# Fitting an antibody Fv to a DUF3343 protein

The surface this antibody covers is built from two helical stretches, a loop and a short piece of strand, with charged side chains lying among hydrophobic ones. It belongs to a bacterial DUF3343 domain-containing protein.

Target sequence: MSALPPTHTLFLVPSANHAVQGEQALLRARIECRLLPVPRQVSSQCGVCLRVDWAERHRAGEVLGVAGTVVEGTHDIRMDGQQ

Starting Fv: VH: EVQLVQSGPELKKPGASVKVSCKASGYTFTRYGINWVRQAPGQGLEWMGWINARTGEPTYADDFKGRFVFSLDTSVSTAYLQISSLKAEDTAVYYCERVSKYSNWGQGTLVTVSS VL: DIQVTQSPSSLSASVGDRVTITCITSTDIKDVLNWYQQKPGKVPKLLISGATRLQPGVPSRFSGSGSGTDFTLTISSLQPEDVATYYCLQDLYLPPTFGQGTKVEIK

Backbone model:
């Protein structure tokens, strides 16, 4: 039995402006996302990221890439019990 | 339930203007964009552009840059499509659609441009 | 703009037949393709997003497949209520572009 799969993917971006741009691109492509502070388990530095459902991660990455949203990193995480 | 209710049919002469409304209800209007889609009689669907309901920023397909203007009134959760200098080829049904994972369509507004 | 070509333009099939509609795009759009159904006299309805993800309430006889440039909508057993025109939409690049439509009829 494998470990439980991730629930979400975080896209780390260089600035809040990049996050807003990326959010617009994802919205236009009908991909639900949240703009969040980067969780401490991912980085100890302050920052913002875009969170999508894990199932959407590949499509979201392609949409962000085509939109020109700079993505500095991606992290798959498990966030059970989220609101 | 999510509803998009569009204004009624319009009969116009060439050179006139028209403003189609799309009133949204059942959701937080500023959280989702609005697509505009055209369907000429007997023809397929054509993406005209979209407007971000949070920012009011429109994006137009190339064929719709100029005479076509998207706007919003967030106080009444309504999106608008204005077409100026109407031409016969503008005769079509114009749909608004909520841009979301589970999209919702207005009922369409027939605009007829005839001499 | 990305060209999206549907085939066939129209088809006629019997109730219970397997129906296949294809979309071919002029460039790689990964899996960012939607399928819409428009029944006669009705507004369009989103059936499938992301090439394969069925929308809630869509019967399981509908399925989508493909990635890259070649995409397929399949109706495993055609029913009378499936008479409609079907459109695909590439949604990766601006502007999103619809295919020209496939009219499905019962013979």
């Amino acid at each position: 039995m494998s470990a439980l799969p991730p629930t979400h993917t975080l896209f780390l971006v260089p600035s809040a402006n990049h996050a807003v741009q990326g959010e617009q691109a994802l919205l236009r492509a009908r991909i639900e996302c949240r703009l969040l502070p980067v969780p401490r388990q991912v980085s100890s530095q302050c920052g913002v990221c875009l969170r999508v459902d894990w199932a959407e991660r590949h499509r979201a990455g392609e949409v962000l890439g085509v939109a020109g949203t700079v993505v500095e990193g991606t992290h798959d995480i498990r966030m059970d019990g989220q609101q | 339930e999510v509803q998009l209710v569009q204004s009624g049919p319009e009969l116009k002469k060439p050179g006139a203007s028209v403003k189609v409304s799309c009133k949204a209800s059942g959701y937080t209007f500023t959280r989702y964009g609005i697509n505009w889609v055209r369907q000429a009689p007997g023809q397929g669907l054509e993406w005209m552009g979209w407007i971000n309901a949070r920012t009011g920023e429109p994006t137009y397909a190339d064929d719709f840059k100029g005479r076509f203007v998207f706007s919003l009134d967030t106080s009444v959760s309504t999106a608008y499509l204005q077409i100026s200098s109407l031409k016969a080829e503008d005769t079509a049904v114009y749909y608004c659609e909520r841009v979301s994972k589970y999209s919702n369509w207005g009922q369409g507004t027939l605009v007829t441009v005839s001499s | 703009d990305i060209q999206v070509t549907q085939s066939p333009s129209s088809l006629s099939a019997s109730v219970g037949d397997r129906v296949t509609i294809t979309c071919i795009t002029s460039t790689d759009i990964k899996d960012v393709l939607n399928w819409y159904q428009q029944k006669p006299g009705k507004v369009p309805k989103l059936l499938i997003s992301g090439a394969t993800r069925l929308q809630p309430g869509v019967p399981s006889r509908f399925s989508g497949s493909g990635s890259g440039t070649d995409f397929t909508l399949t109706i495993s057993s055609l029913q009378p209520e499936d008479v409609a025109t079907y459109y695909c939409l590439q949604d990766l690049y601006l502007p999103p572009t619809f295919g020209q439509g496939t009219k499905v009829e019962i013979k």

Binder residues carry H: for the heavy chain or L: for the light chain, and target residues have no prefix. Numbering is sequential along each chain, not by an antibody scheme. Every structure and every effect on binding here is computed, not measured.

At the start, the heavy chain lies against the helix bearing E23, Q24, L27 and R28, while the light chain covers the one bearing R59, E62, V63 and V66. Both chains reach R28 and the loop residue R30. Each design is made from the best so far, the incumbent, and compared with it.

## L:K30R/L:D91N

Is L:K30R/L:D91N worse at binding than the starting design? Yes, it is predicted to be far worse.

In CDR-L1, L:R30 adds a salt bridge to E62, which the lysine only rests against. In CDR-L3, however, L:D91 gives up its salt bridges to R28 and R30, and the neutral asparagine offers only a hydrogen bond to the R28 backbone. Losing that charge pairing plausibly outweighs the gain. Neither substitution is kept.

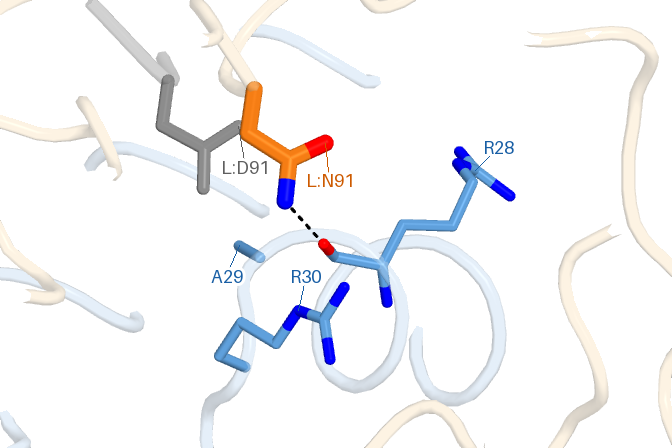
L:D91N beside R28, A29 and R30, with the old side chain gray, the new one orange and target residues blue. Each close-up shows one of several predicted models, with close polar atoms joined by dashes; a bond that most other predictions lack is treated as absent in the text.

## H:N52H/L:K30N

How does H:N52H/L:K30N bind compared with the incumbent? It is modelled to bind more weakly.

In CDR-H2, histidine trades the hydrogen bond from H:N52 to Q24 for contact with L27. The short L:N30 hardly reaches E62, and L:V32 leaves R59. Either substitution could be responsible, and the starting design stays.

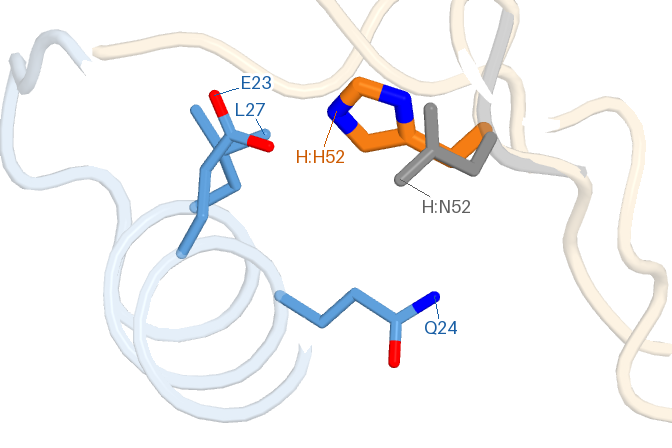
H:N52H near E23, Q24 and L27, with the old binder laid onto the new pose.

## H:W50G/L:K30R

Does H:W50G/L:K30R hurt binding? No, it is predicted to help, and both substitutions carry forward.

L:R30 again forms a salt bridge with E62, this time with L:D91 present. Glycine abandons the CDR-H2 tryptophan's packing against Q24, L27 and R28, though H:Y32 and H:V99 move in on L27. L:V32 shifts from R59 to A29, and L:D91 releases R28. The new charge pair may explain the gain, but the contacts do not show whether removing tryptophan helps.

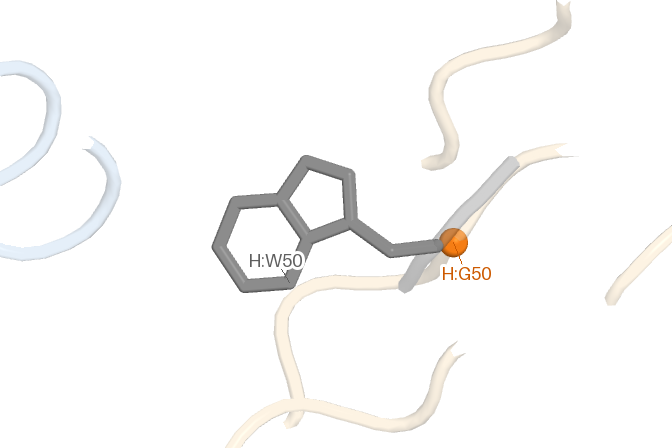
H:W50G, with the old binder laid onto the new pose and no target residue close enough to draw.

## L:V32F/L:P96E

Does L:V32F/L:P96E bind more tightly or more loosely than the incumbent? More tightly, by prediction, so it takes over.

Where valine in CDR-L1 meets only A29, phenylalanine spreads across A29, I31, R59, E62 and V63, spanning loop and helix. In CDR-L3, a proline that grazes R28 becomes a glutamate paired with R30, while H:S100 loses its backbone hydrogen bond to that arginine. Fuller packing and complementary charge may both contribute.

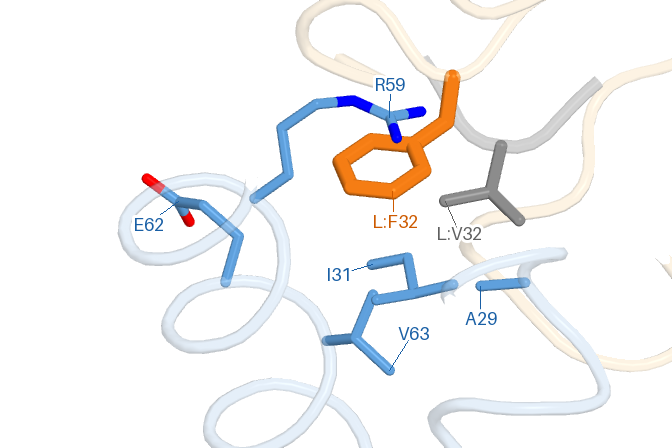
L:V32F among A29, I31, R59, E62 and V63.

## H:E97W/L:F32Y/L:L92N

What does H:E97W/L:F32Y/L:L92N do to binding strength? Predicted strength falls sharply, and the incumbent stands.

No reliable pose emerges, so only the old contacts offer clues. Tryptophan removes the CDR-H3 acid paired with R30, tyrosine adds a hydroxyl to a closely surrounded ring, and asparagine replaces the CDR-L3 leucine lying on V63 and V66. Any of these could be costly.

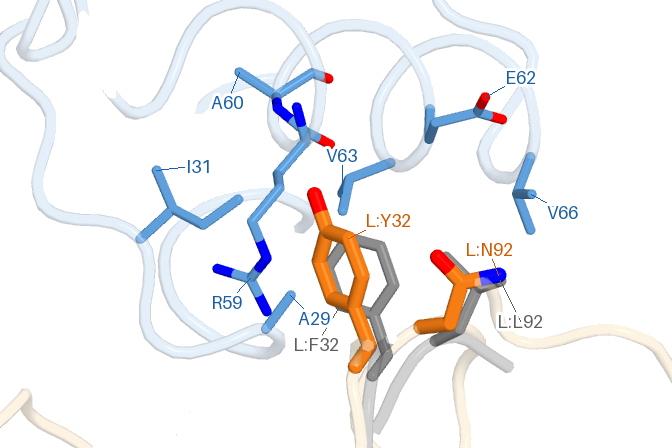
L:F32Y and L:L92N near I31, R59, E62, V63 and V66, with the variant laid onto the earlier design's pose.

## H:E57V/L:L92Y

Is H:E57V/L:L92Y a poorer binder than the incumbent? Yes, it is computed to be poorer and is set aside.

H:E57 and its replacement both merely brush Q24. L:Y92 hydrogen-bonds to E62 and still meets V66, but lacks leucine's contact with V63, and L:F32 loses E62. The target's valines may suit a compact aliphatic partner better than a long, polar-tipped ring.

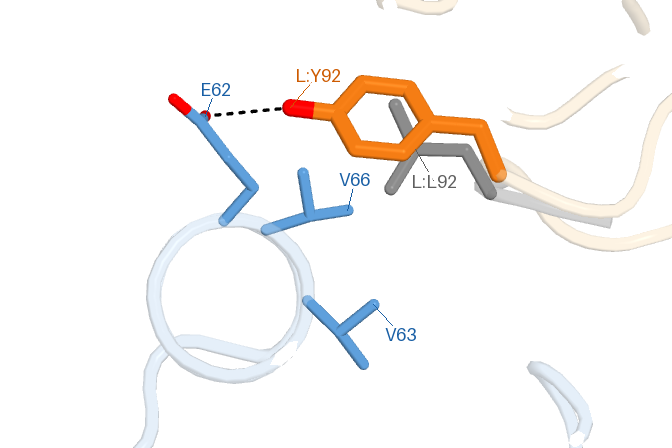
L:L92Y beside E62, V63 and V66.

## L:F32G/L:G50A/L:L89Y

How does L:F32G/L:G50A/L:L89Y compare with the incumbent? Its predicted binding is much weaker, so nothing is kept.

Glycine reduces the broad footprint of L:F32 to a faint touch on R59. L:A50 in CDR-L2 picks up contact with R59, while L:Y89, like the leucine before it, stays at the fringe of R30. The missing ring is the likeliest cause, since an added methyl nearby can hardly fill its space.

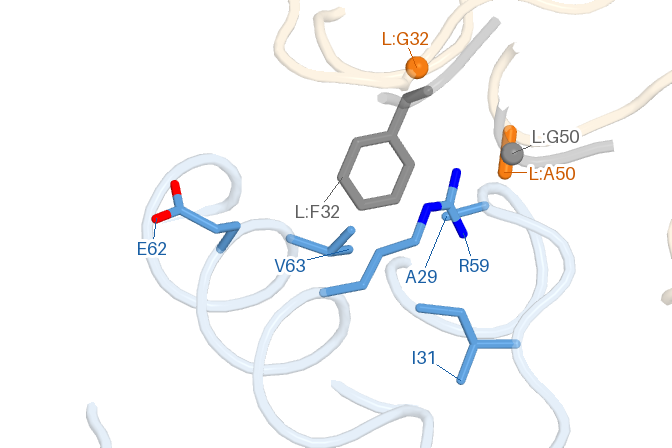
L:F32G and L:G50A with A29, I31, R59, E62 and V63.

## H:N52D/H:T59I

Does H:N52D/H:T59I harm binding? No, modelled binding is essentially unchanged, and the incumbent remains.

Both CDR-H2 positions go from marginal to definite contact: H:D52 hydrogen-bonds to Q24, and H:I59 leans on R28. H:T55 also bonds to Q24, but the framework residue L:Y36 loses its hydrogen bond to R30 and L:D91 leaves A29. The gains and losses may cancel.

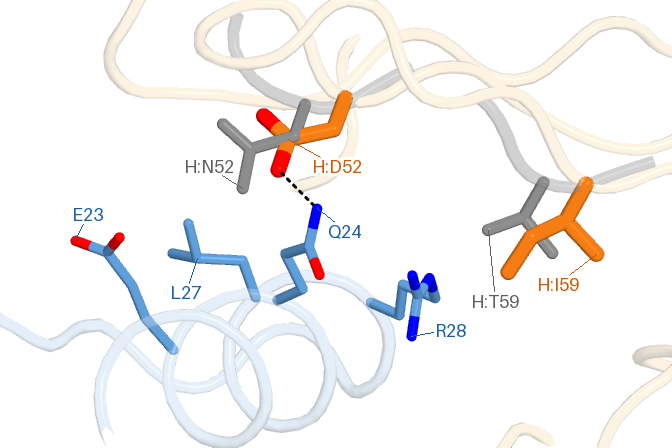
H:N52D and H:T59I along E23, Q24, L27 and R28.

## L:L89W/L:E96W

Would L:L89W/L:E96W hold the target more tightly or more loosely? More loosely, the prediction says, and the pair is dropped.

L:W96 lies against R28 but cannot reproduce the glutamate's salt bridge to R30. Despite its bulk, L:W89 scarcely reaches R30. This suggests that charge serves better than size beside these arginines.

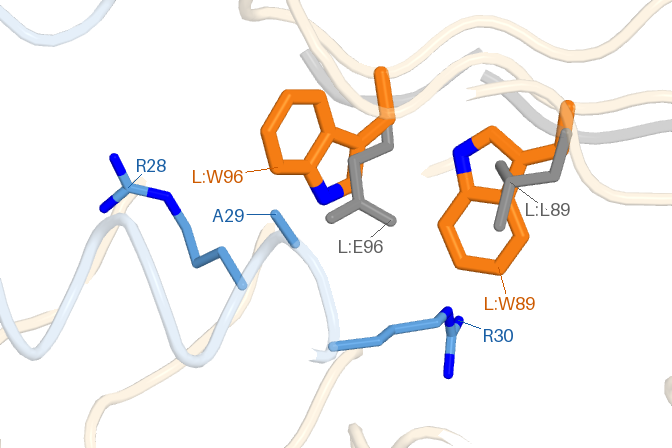
L:E96W and L:L89W near R28, A29 and R30.

## H:G50W/L:G50P/L:L94V

What is the impact of H:G50W/L:G50P/L:L94V? Computed binding strength increases, making this the incumbent.

The restored H:W50 covers Q24, L27 and R28, where glycine makes no lasting contact. L:P50 settles against R59, which L:G50 only skims, and L:V94 in CDR-L3 keeps leucine's contact with R28. L:D91 and L:L92 gain backbone hydrogen bonds to R28, although H:E97 loses its bridge to R30 and L:F32 leaves A29.

Both removing and restoring tryptophan thus accompany gains. Its value may depend on its surroundings, or the companion substitutions may be doing the work.

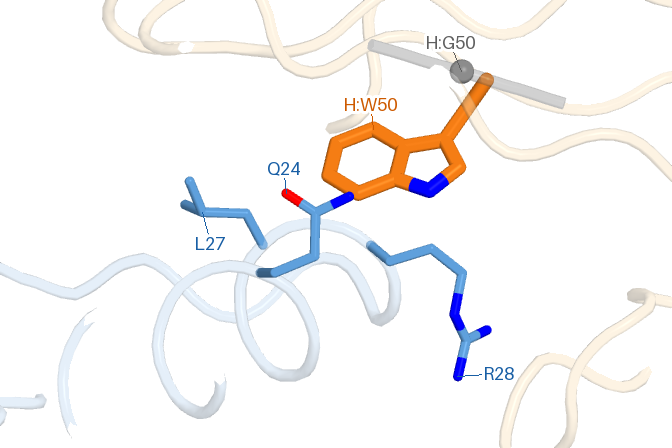
H:G50W beside Q24, L27 and R28.

## H:T55H/L:L92E

Is H:T55H/L:L92E worse at binding than the incumbent? Yes, far worse in the prediction, and it is discarded.

In CDR-H2, histidine exchanges a slight touch on Q24 for packing against V20. L:E92 keeps the backbone hydrogen bond to R28 but loses V63 and V66, probably because a carboxylate is a poor match for valines. R30 also switches a salt bridge from L:E96 to H:E97.

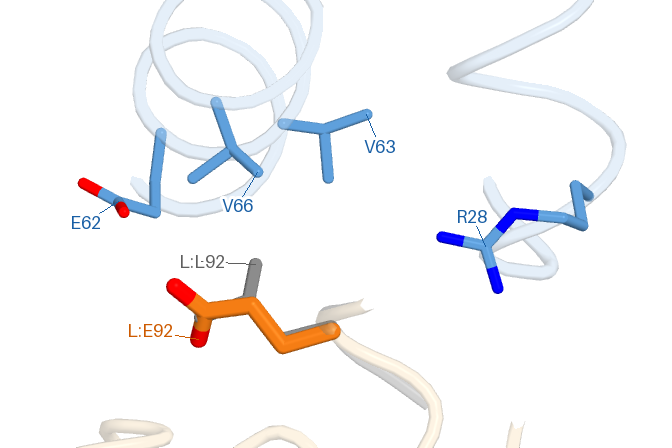
L:L92E with R28, E62, V63 and V66.

## H:R31D/L:D91F

How well does H:R31D/L:D91F bind next to the incumbent? It is expected to bind about equally well and does not replace it.

In CDR-H1, H:D31 removes a positive charge close to R34 but forms no salt bridge. L:F91 surrenders the bridge to R30, yet keeps the backbone hydrogen bond to R28 and lies against A29 and R30. The acid is therefore dispensable here, perhaps because L:E96 now also pairs with R30, or because the substitutions offset each other.

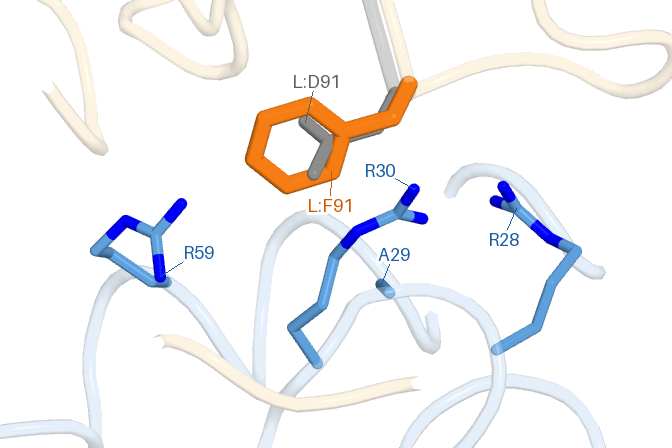
L:D91F near R28, A29, R30 and R59.

## H:R54Y/L:F32D

Does H:R54Y/L:F32D hurt binding? Yes, predicted binding suffers badly, and the incumbent holds.

In CDR-H2, tyrosine gives up the salt bridge between H:R54 and E23 for contact with V20. L:D32 gains a bridge to R59 but loses the ring's packing on E62 and V63. The new charge pair apparently cannot repay losses on both helices.

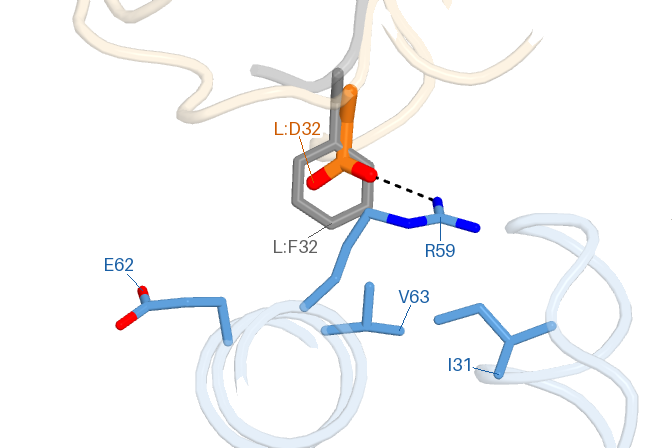
L:F32D among I31, R59, E62 and V63.

## L:D31S/L:P50I

Is the grip of L:D31S/L:P50I tighter or looser than the incumbent's? Looser, as modelled, so neither substitution stays.

L:D31 in CDR-L1 lies against R59 and forms a salt bridge with it, whereas serine finds no stable partner. Isoleucine preserves proline's contact with R59. The lost acid is a plausible cause, though L:E96 also loses its bridge to R30.

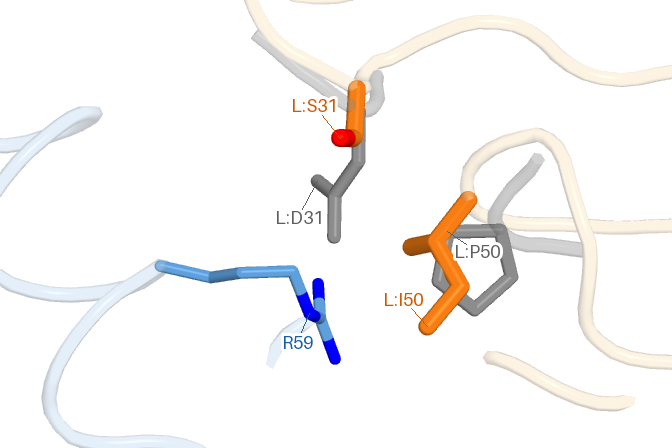
L:P50I and L:D31S around R59.

## H:E97V/L:R30D/L:D31M

How does H:E97V/L:R30D/L:D31M affect binding strength? It is predicted to drop steeply, and the design goes no further.

The pose is too uncertain for new contacts to be read. Chemically, L:D30 puts an acid where arginine pairs with E62, and L:M31 removes the charge that pairs with R59. H:E97 has little contact with R30 in the incumbent, but its replacement may matter too.

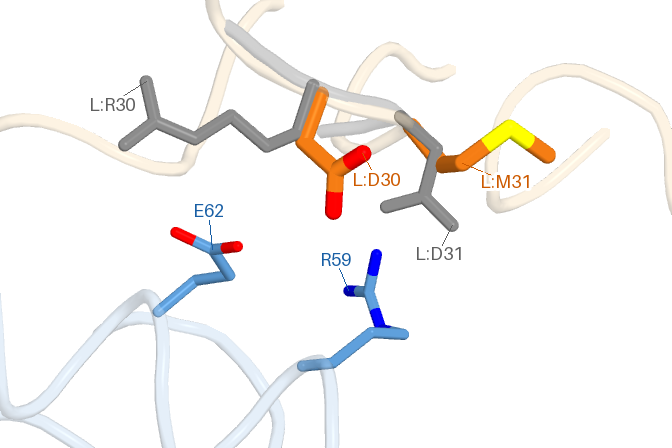
L:R30D and L:D31M near R59 and E62, with the variant laid onto the earlier design's pose.

## L:F32N/L:V94I

Does L:F32N/L:V94I bind less well than the incumbent? Yes, its computed binding is weaker, and it is not adopted.

L:N32 hydrogen-bonds to R59 but no longer covers E62 or V63, and neighbouring L:D31 loses its salt bridge. L:I94 meets R28 just as valine does, which points to the lost ring as the likelier cause.

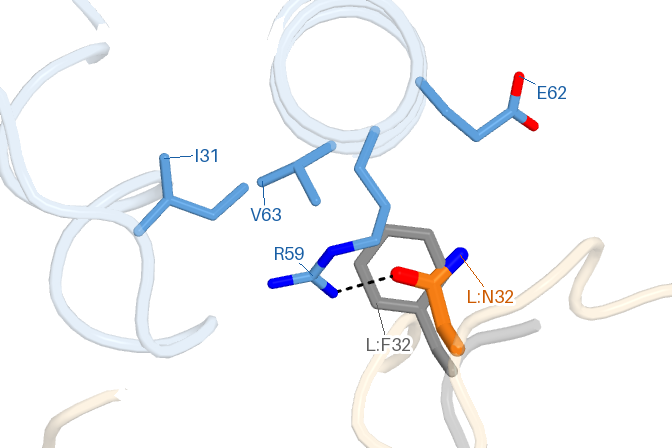
L:F32N with I31, R59, E62 and V63.

## H:E57T/L:F32I

How does H:E57T/L:F32I bind relative to the incumbent? More weakly, according to the prediction, leaving the incumbent in place.

H:T57 remains peripheral to Q24. L:I32 is hydrophobic, yet retains only R59 from the ring's contacts, and L:E96 loses its bridge to R30. Hydrophobicity alone seems insufficient without phenylalanine's reach and flat face.

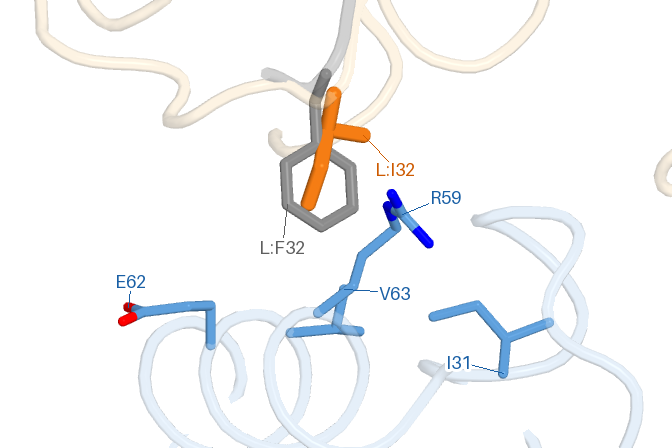
L:F32I beside I31, R59, E62 and V63.

## H:N35Y/L:F32D

Does H:N35Y/L:F32D impair binding? Yes, the predicted loss is large, and the pair is rejected.

In CDR-H1, tyrosine replaces a glancing contact with R30 by a hydrogen bond to the R28 backbone. L:D32 again bridges to R59, but sits near the like-charged E62 and leaves V63, while L:D31 loses R59. The new acid appears to displace an existing pairing while adding repulsion.

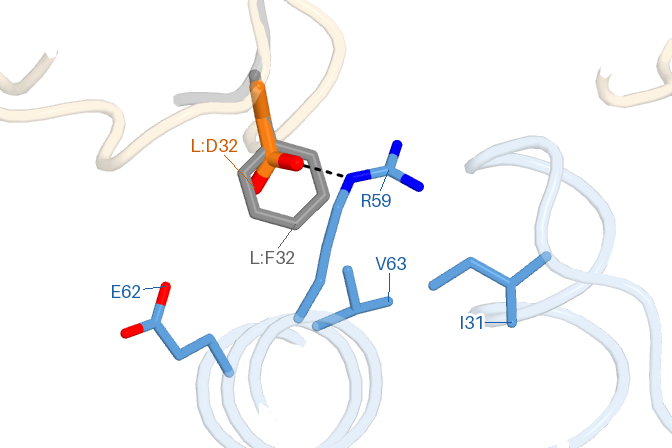
L:F32D near I31, R59, E62 and V63.

## The resulting Fv and what the target favors

The best design carries L:K30R/L:V32F/L:G50P/L:L94V/L:P96E, with the heavy chain back at its starting sequence. It is predicted to bind far better than the start, and its interface is modelled with confidence.

Final Fv: VH: EVQLVQSGPELKKPGASVKVSCKASGYTFTRYGINWVRQAPGQGLEWMGWINARTGEPTYADDFKGRFVFSLDTSVSTAYLQISSLKAEDTAVYYCERVSKYSNWGQGTLVTVSS VL: DIQVTQSPSSLSASVGDRVTITCITSTDIRDFLNWYQQKPGKVPKLLISPATRLQPGVPSRFSGSGSGTDFTLTISSLQPEDVATYYCLQDLYVPETFGQGTKVEIK

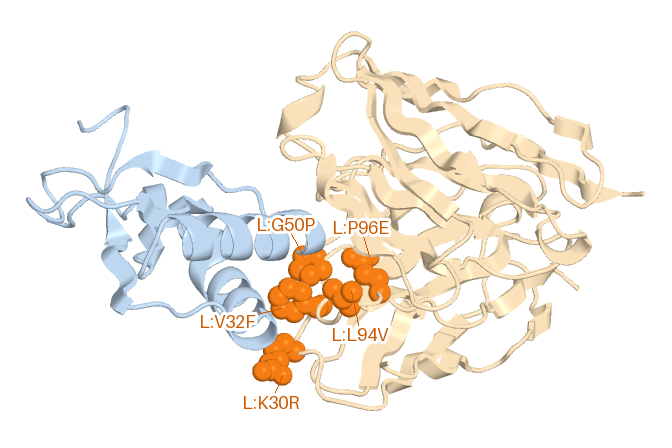
The whole final complex, with the target pale blue, the binder pale orange and side chains that differ from the start as orange spheres.

Because substitutions always arrive in groups, preferences at single positions are inferences. On the helix running from R59 to V66, the predictions favor hydrophobic packing flanked by matching charges. L:F32 spans R59, E62 and V63, L:L92 covers V63 and V66, and L:P50 rests on R59. Beside them, basic L:R30 pairs with E62 and acidic L:D31 with R59.

Around R28 and R30, they favor an acidic CDR-L3, supplied by L:E96 and L:D91, although phenylalanine is tolerated in place of L:D91 in a design that has L:E96. The heavy chain completes the site with H:R54 paired to E23, a hydrogen-bonding side chain such as H:N52 at Q24, and H:W50 over L27 and R28, though the need for that tryptophan is unsettled.

The predictions argue against making L:F32 smaller or more polar, putting polar or charged groups in place of L:L92, and removing or reversing the charges that face R59, E62 and E23. Hydrophobic replacements for L:E96 or H:E97 also appear only in designs predicted to bind worse. A new hydrogen bond or salt bridge does not seem to repay the loss of packing over V63.